Designing a minibinder against TsaE

The binder covered a surface of loops, short helices and strand residues on TsaE, a tRNA threonylcarbamoyladenosine biosynthesis protein from Bacillota. The surface mixed aspartates with hydrophobic side chains and exposed backbone. All structures were computed rather than measured, as was every judgment of whether a mutation helped binding, hurt it or left it alone.

Target sequence, possibly one domain of the protein: MLEIRSEHEMIQLGEKIGERLNTGDLLFLSGDLGTGKTTLTKGIAKSLEIKEEITSPTFQIIKSYQGRISLNHLDLYRLKDQNELDIIDPDSLFDSGAVVVEWGDLWDKSLYPQYLEIKIEYNHGSNGRIVTFCPFGPYYQKFIEGMDQC

Starting binder, 63 residues: MIIFVFLSGASSDEERVLRILLKKLKNAKSPEEYERILRKLFRFLRRYERHNPGAYVPIFIIN

Structure prediction before any mutation:
Amino acid sequence: MLEIRSEHEMIQLGEKIGERLNTGDLLFLSGDLGTGKTTLTKGIAKSLEIKEEITSPTFQIIKSYQGRISLNHLDLYRLKDQNELDIIDPDSLFDSGAVVVEWGDLWDKSLYPQYLEIKIEYNHGSNGRIVTFCPFGPYYQKFIEGMDQC
Amino acid sequence: MIIFVFLSGASSDEERVLRILLKKLKNAKSPEEYERILRKLFRFLRRYERHNPGAYVPIFIIN
Repeated sequence: MLEIRSEHEMIQLGEKIGERLNTGDLLFLSGDLGTGKTTLTKGIAKSLEIKEEITSPTFQIIKSYQGRISLNHLDLYRLKDQNELDIIDPDSLFDSGAVVVEWGDLWDKSLYPQYLEIKIEYNHGSNGRIVTFCPFGPYYQKFIEGMDQC
Repeated sequence: MIIFVFLSGASSDEERVLRILLKKLKNAKSPEEYERILRKLFRFLRRYERHNPGAYVPIFIIN
């Protein structure tokens, strides 16, 4: 559990995550609207040397950016069922870079033994956030060493 | 077509997912479904290799 007190600190956290990202990584960002999922993603993109402005892909569903590796930014909020997700075929994105998913409830995580979930919550009585790293599998347990724990 | 996959050093979760994908492949109802599940299997195996450096993944295709 990590306390984030400003937008700048959220971007810095994203930079640390991005420094560790490799092709084939799967990250889920969970949190309510406005908690900072896109801000965290901007930090990730900065360390991946992405020049393009990061925007939420809520209507596009997928937006991919080129940097040190590709950043495949997904937002599944508008999807209605598994068939729509299957048509998108998100597994195809793992070959080009990292996959970062917002609103990933529709994604059947039981078929992915190793992934990282990052939970972003409002901090009580402040403008801050609480960030929790939830690694699944030993690869992501190692990934978060020196950052935080779930 | 029969596909055998062996995962050296896999965790129980990794073995479970492999079994699920192989069962889905065996039970596919159309060539389109078979191809879709097959792509998912190969993507799973690639990620397994990335997560387990030095792992050995022999794949045997019969027929």

The binder's first helix lay along target residues S110 to Q114, while its second reached from target D91 and D95 to the loop around target G24. A script chose the mutations, all in the binder. Each variant was made from and compared with the working design, the best so far.

R16T with R47W ranked worse, and the model could not place the binder confidently. Binder R16 had hydrogen-bonded to the backbone of target S110, while R47 had bonded to the backbone of target G24 and Q114 and rested against target F94. Neither threonine nor tryptophan offers arginine's long, flexible reach to backbone oxygens.

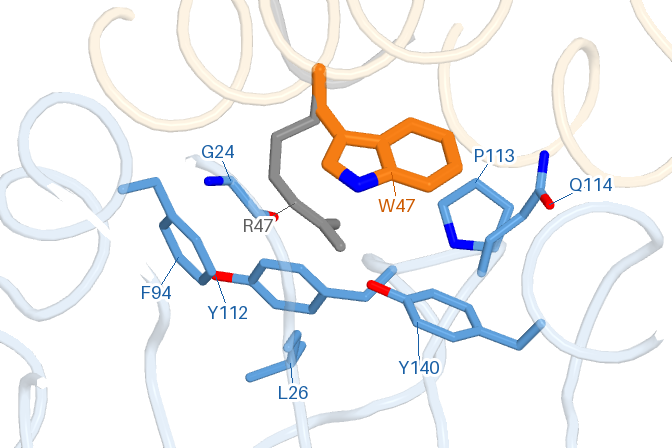
R47W near target G24, F94 and Q114, with the old side chain in gray, the new one in orange and target residues in blue. Here and below, any dashes link polar atoms that lie close in one sampled model; the text follows the consensus of the predictions, so the two can differ.

E14A with R16K reduced predicted binding and left the binding position uncertain. Binder E14 had lain against target P113 and hydrogen-bonded to target Q114. Alanine cannot make that bond, though the change at binder position 16 may also have mattered.

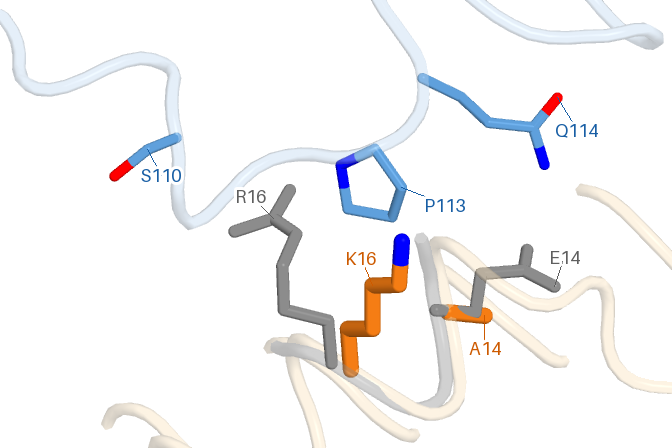
E14A and R16K with target S110, P113 and Q114.

The combination of S12K, K24R and K26R was superior by the score and became the working design. None of these binder positions had held a steady target contact, and afterwards only R24 grazed target L111. Added positive charge might suit this acidic surface, but the contacts did not explain the gain.

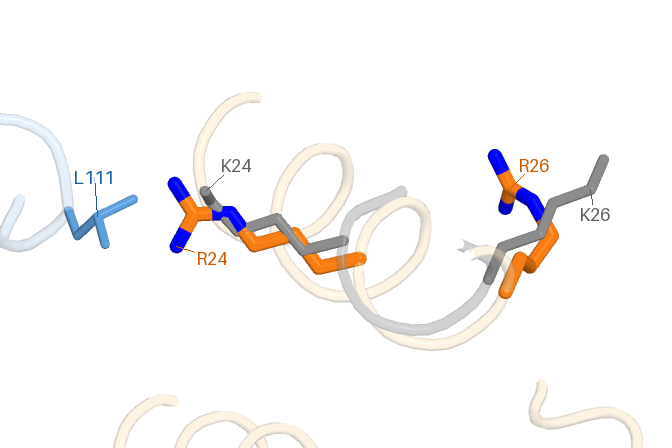
K24R and K26R with target L111.

R46K left predicted binding essentially unchanged and was not kept. Binder R46 had formed a salt bridge with target D95, whereas the lysine found no lasting partner. That bridge therefore seemed dispensable, at least with the positive charge retained.

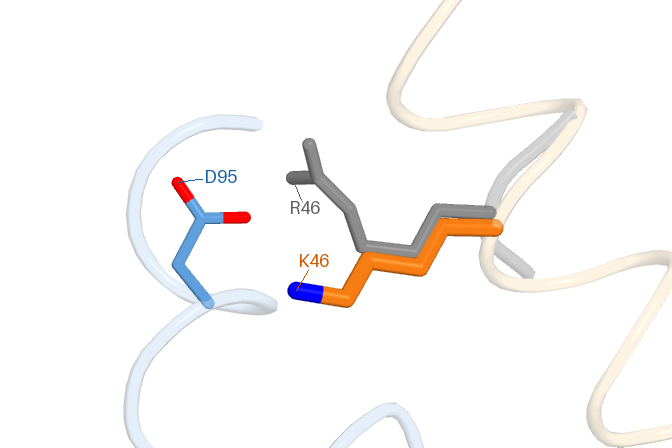
R46K beside target D95.

A variant carrying R43G, R50K and H51R was less likely to bind, by the model. Glycine gave up binder R43's salt bridges to target D89 and D95 and its packing against target D91 and S92. Binder K50 hydrogen-bonded to target T23, and R51 traded the histidine's contact with target Q114 for bonds to target T23, G24 and D25. Binder K40 gained a bridge to target D86 but lost its bond to target Y112. The lost packing, or glycine's tendency to loosen a helix, may have outweighed the additions.

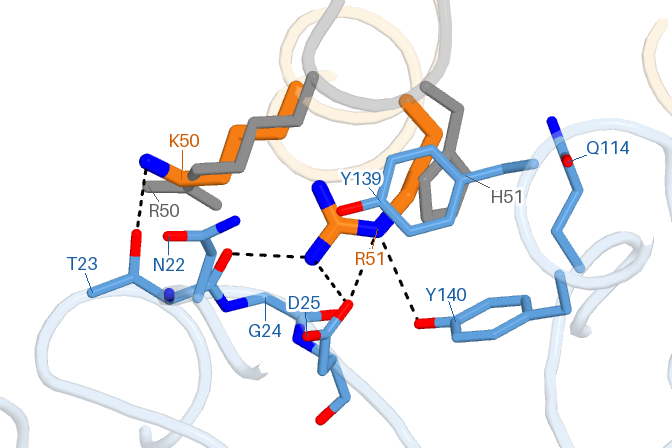
H51R and R50K near target T23, G24, D25, Q114 and Y139.

R16Y ranked worse. The hydrogen bond to the backbone of target S110 disappeared, and the tyrosine made no steady contact in its place. As a lone mutation, it suggested that this arginine was useful in its own right.

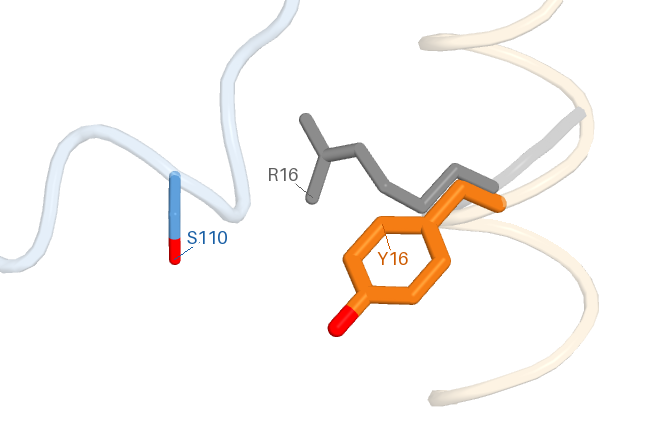
R16Y beside target S110.

L21F with E49L improved predicted binding, and both were carried forward. Neither position engaged the target steadily before or after, although binder K40 exchanged its bond to target Y112 for a salt bridge with target D89. Better packing within the binder or steadier helices were possible causes, but the contacts gave no clear answer.

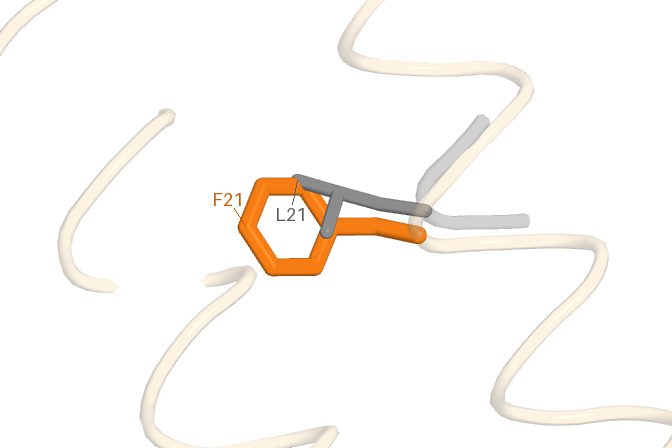
L21F, with no target residue close enough to be drawn.

E14D was inferior by the score. The aspartate still touched target P113 but lost the hydrogen bond to target Q114, probably because it is one carbon shorter. Binder R50 also lost its bond to the backbone of target T23, while H51 gained one to target Y140. Keeping the charge was apparently not enough.

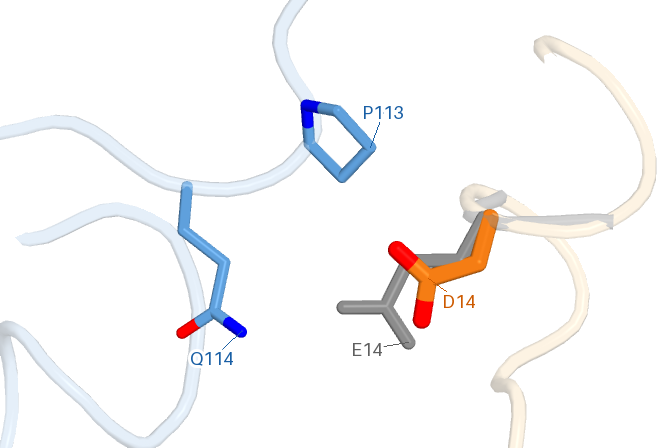
E14D with target P113 and Q114.

E14K with F44Y ranked far worse, and no reliable complex emerged. Both original residues had packed against target P113. One mutation reversed a charge beside target Q114 and the other added a hydroxyl to a hydrophobic contact, so either could have been responsible.

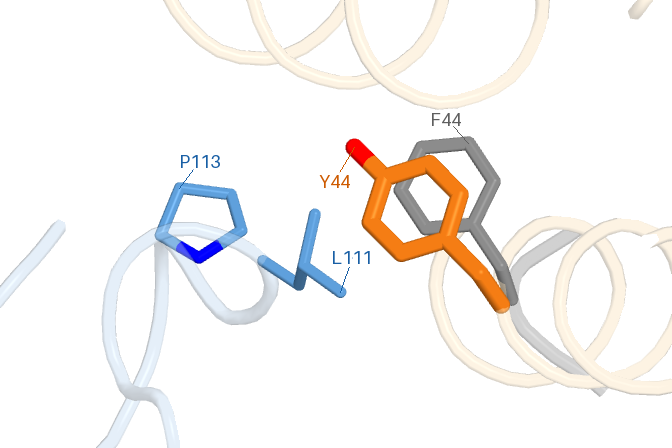
F44Y near target L111 and P113.

With E14Y and R50E, predicted binding was greatly reduced. Binder Y14 kept both the contact with target P113 and the bond to target Q114. Binder R50 had bonded to the backbone of target T23 and packed against that loop, which the glutamate only brushed. Binder H51 shifted from target Q114 to target G24 and Y140, and R43 gained a bridge to target D95. Repulsion between the glutamate and nearby target aspartates was a plausible cause, though it was not isolated.

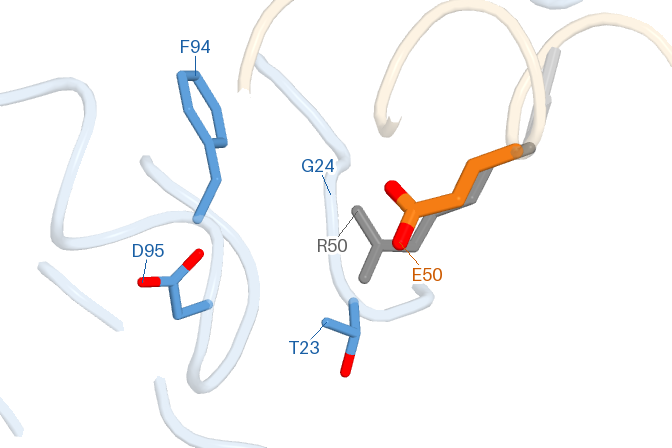
R50E near target T23, G24, F94 and D95.

R16K with R47H made the binder less likely to bind, by the model. Binder K16 did not keep the bond to target S110, and H47 stayed against target F94 without bonding to the backbone of target G24 or Q114. Binder F44 left target P113, R50 swapped target T23 for D95, and H51 gained a bond to target Y140. The shorter side chains seemed unable to replace the arginines as backbone anchors.

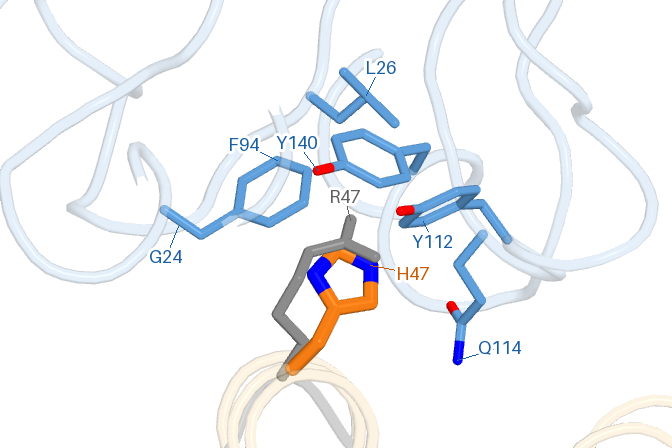
R47H near target G24, F94 and Q114.

R50K alone ranked better and entered the working design. The lysine kept the arginine's contacts with target T23 and G24, added a salt bridge to target D25, and both packed against and hydrogen-bonded to target Y139. Binder R43 also gained a bridge to target D95. Lysine's compact tip probably fitted better here, which suggested that its two companion mutations explained the earlier loss.

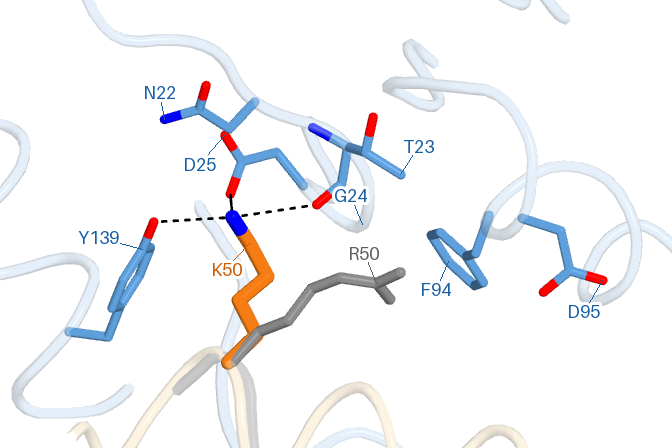
R50K near target T23, G24, D25 and Y139.

R43Y with I62R was superior by the score, and both were kept. Binder Y43 preserved the packing against target D91 and S92 while giving up the salt bridges to target D89 and D95. Binder R39 took over from K40 in pairing with target D89. Position 62, on a binder strand, had no steady target contact either way. Bulk may have mattered more than charge at position 43, but neither mutation could be credited alone.

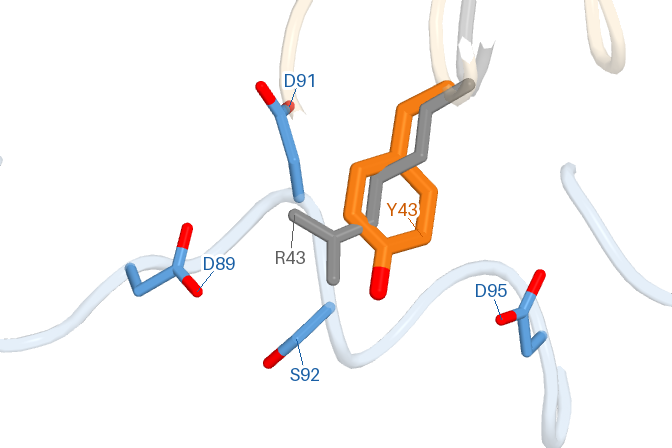
R43Y with target D89, D91, S92 and D95.

R46F with H51D sharply reduced predicted binding, leaving the model unsure where the binder sat. Binder R46 had paired with target D95, and H51 had packed against target Q114 and Y139. Since the D95 bridge had seemed expendable, the likelier problems were the net loss of positive charge or the removal of the histidine ring.

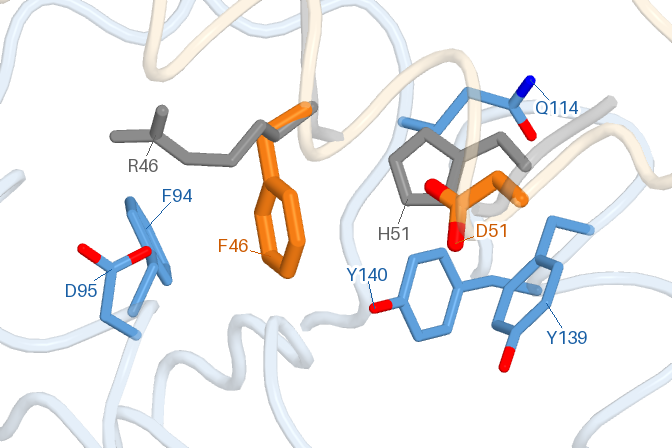
H51D and R46F laid onto the earlier design's pose, near target F94, D95, Q114 and Y139.

R16S, K40M and F44L together ranked far worse and gave no dependable placement. The original residues had supplied the bond to target S110, a salt bridge to target D91 and aromatic packing on target P113, respectively. Their separate costs could not be told apart.

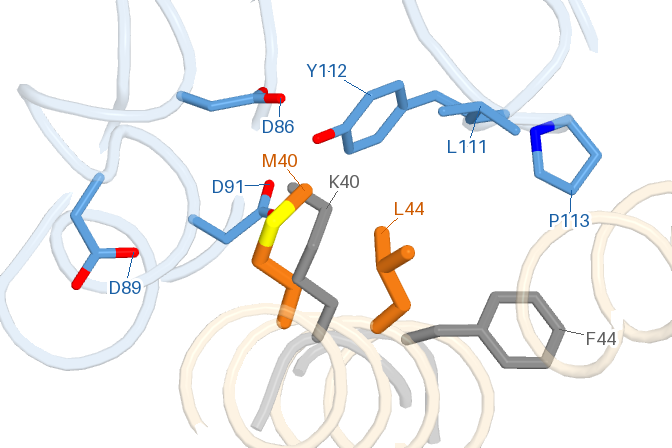
K40M and F44L near target D89, D91, L111 and P113.

The set R16I, R39K and R47E was far inferior by the score, again without a trustworthy complex. Isoleucine could not replace the bond to target S110, though lysine could in principle have kept the bridge to target D89. Glutamate at binder position 47 would probably be repelled by the target backbone oxygens that arginine had bonded to.

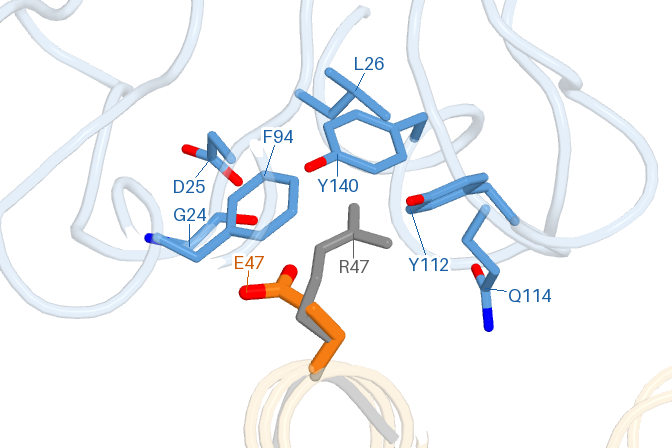
R47E laid onto the earlier design's pose, near target G24, D25, F94 and Q114.

D13F left the binder much less likely to bind, by the model. The aspartate had only skimmed target P113, whereas the phenylalanine packed against both target S110 and P113. However, binder R16 lost its bond to target S110, suggesting that the ring crowded out a more useful interaction.

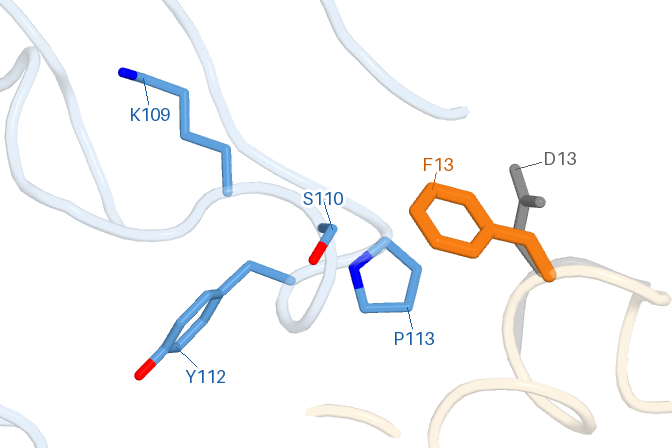
D13F near target S110 and P113.

Predicted binding fell steeply with D13P and R47Q. The proline, like the aspartate, made only marginal contact with target P113. Binder Q47 kept the bond to target G24 but lost target Q114 and F94. Binder K50 stopped packing against target Y139, while R24 settled against target L111. Incomplete anchoring at position 47 or proline's effect on the helix could have explained the drop.

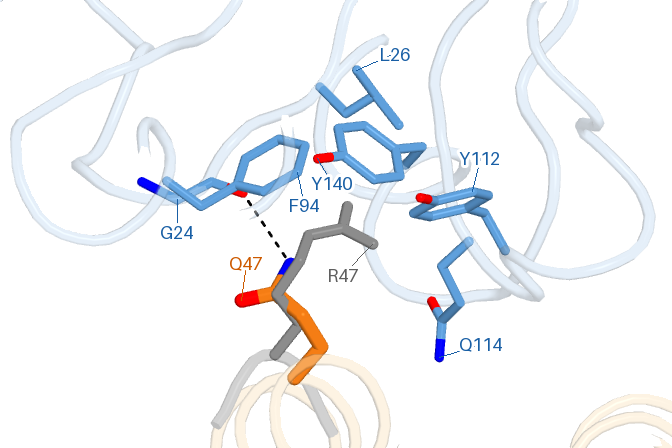
R47Q near target G24, F94 and Q114.

F44S ranked worse. Serine lost the ring's packing against target P113, and new packing between binder R24 and target L111 did not compensate. Aromatic rings stack well on proline, which probably made phenylalanine a good match.

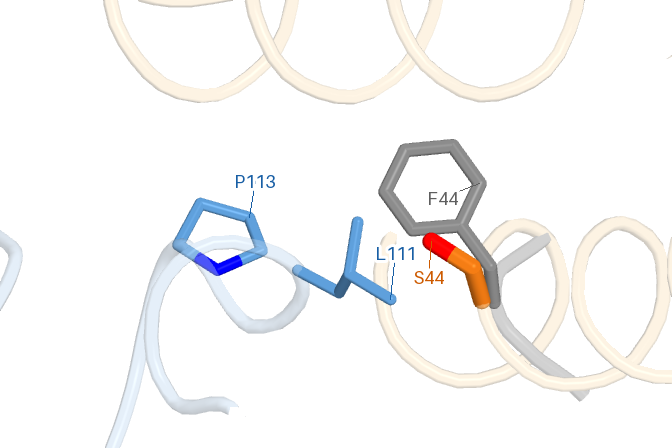
F44S near target L111 and P113.

The best design overall carried S12K, L21F, K24R, K26R, R43Y, E49L, R50K and I62R. It ranked far better than the start, and its interface was predicted with confidence.

Final binder: MIIFVFLSGASKDEERVLRIFLKRLRNAKSPEEYERILRKLFYFLRRYLKHNPGAYVPIFIRN

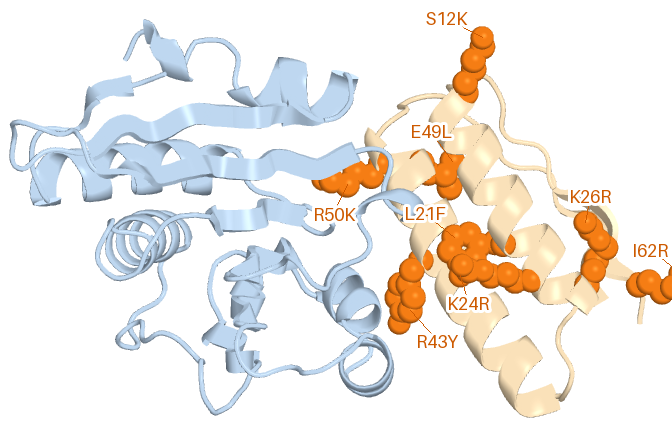
The whole final complex, with the target in pale blue, the binder in pale orange and side chains that differ from the start as orange spheres.

The predictions favored a binder that covered the target's hydrophobic residues and hydrogen-bonded to the backbone around them. Single mutations supported binder F44 against target P113, the full reach of E14 to target Q114, R16 at the backbone of target S110, and K50 between target T23, D25 and Y139. Binder R47, spanning target G24, F94 and Q114, and H51, against target Q114 and Y139, also looked important, although they were only changed in combinations. Binder V17 and I20 covered target L111 and were never varied.

Along the target's acidic edge, the favored design paired binder R39, K40 and R46 with target D89, D91 and D95. Position 46 tolerated lysine, and position 43 accepted an uncharged ring against target D91 and S92. The predictions argued against shortening the anchoring side chains at binder positions 14, 16, 44 and 47, against bulk at position 13 and, less directly, against acidic residues at positions 47, 50 and 51.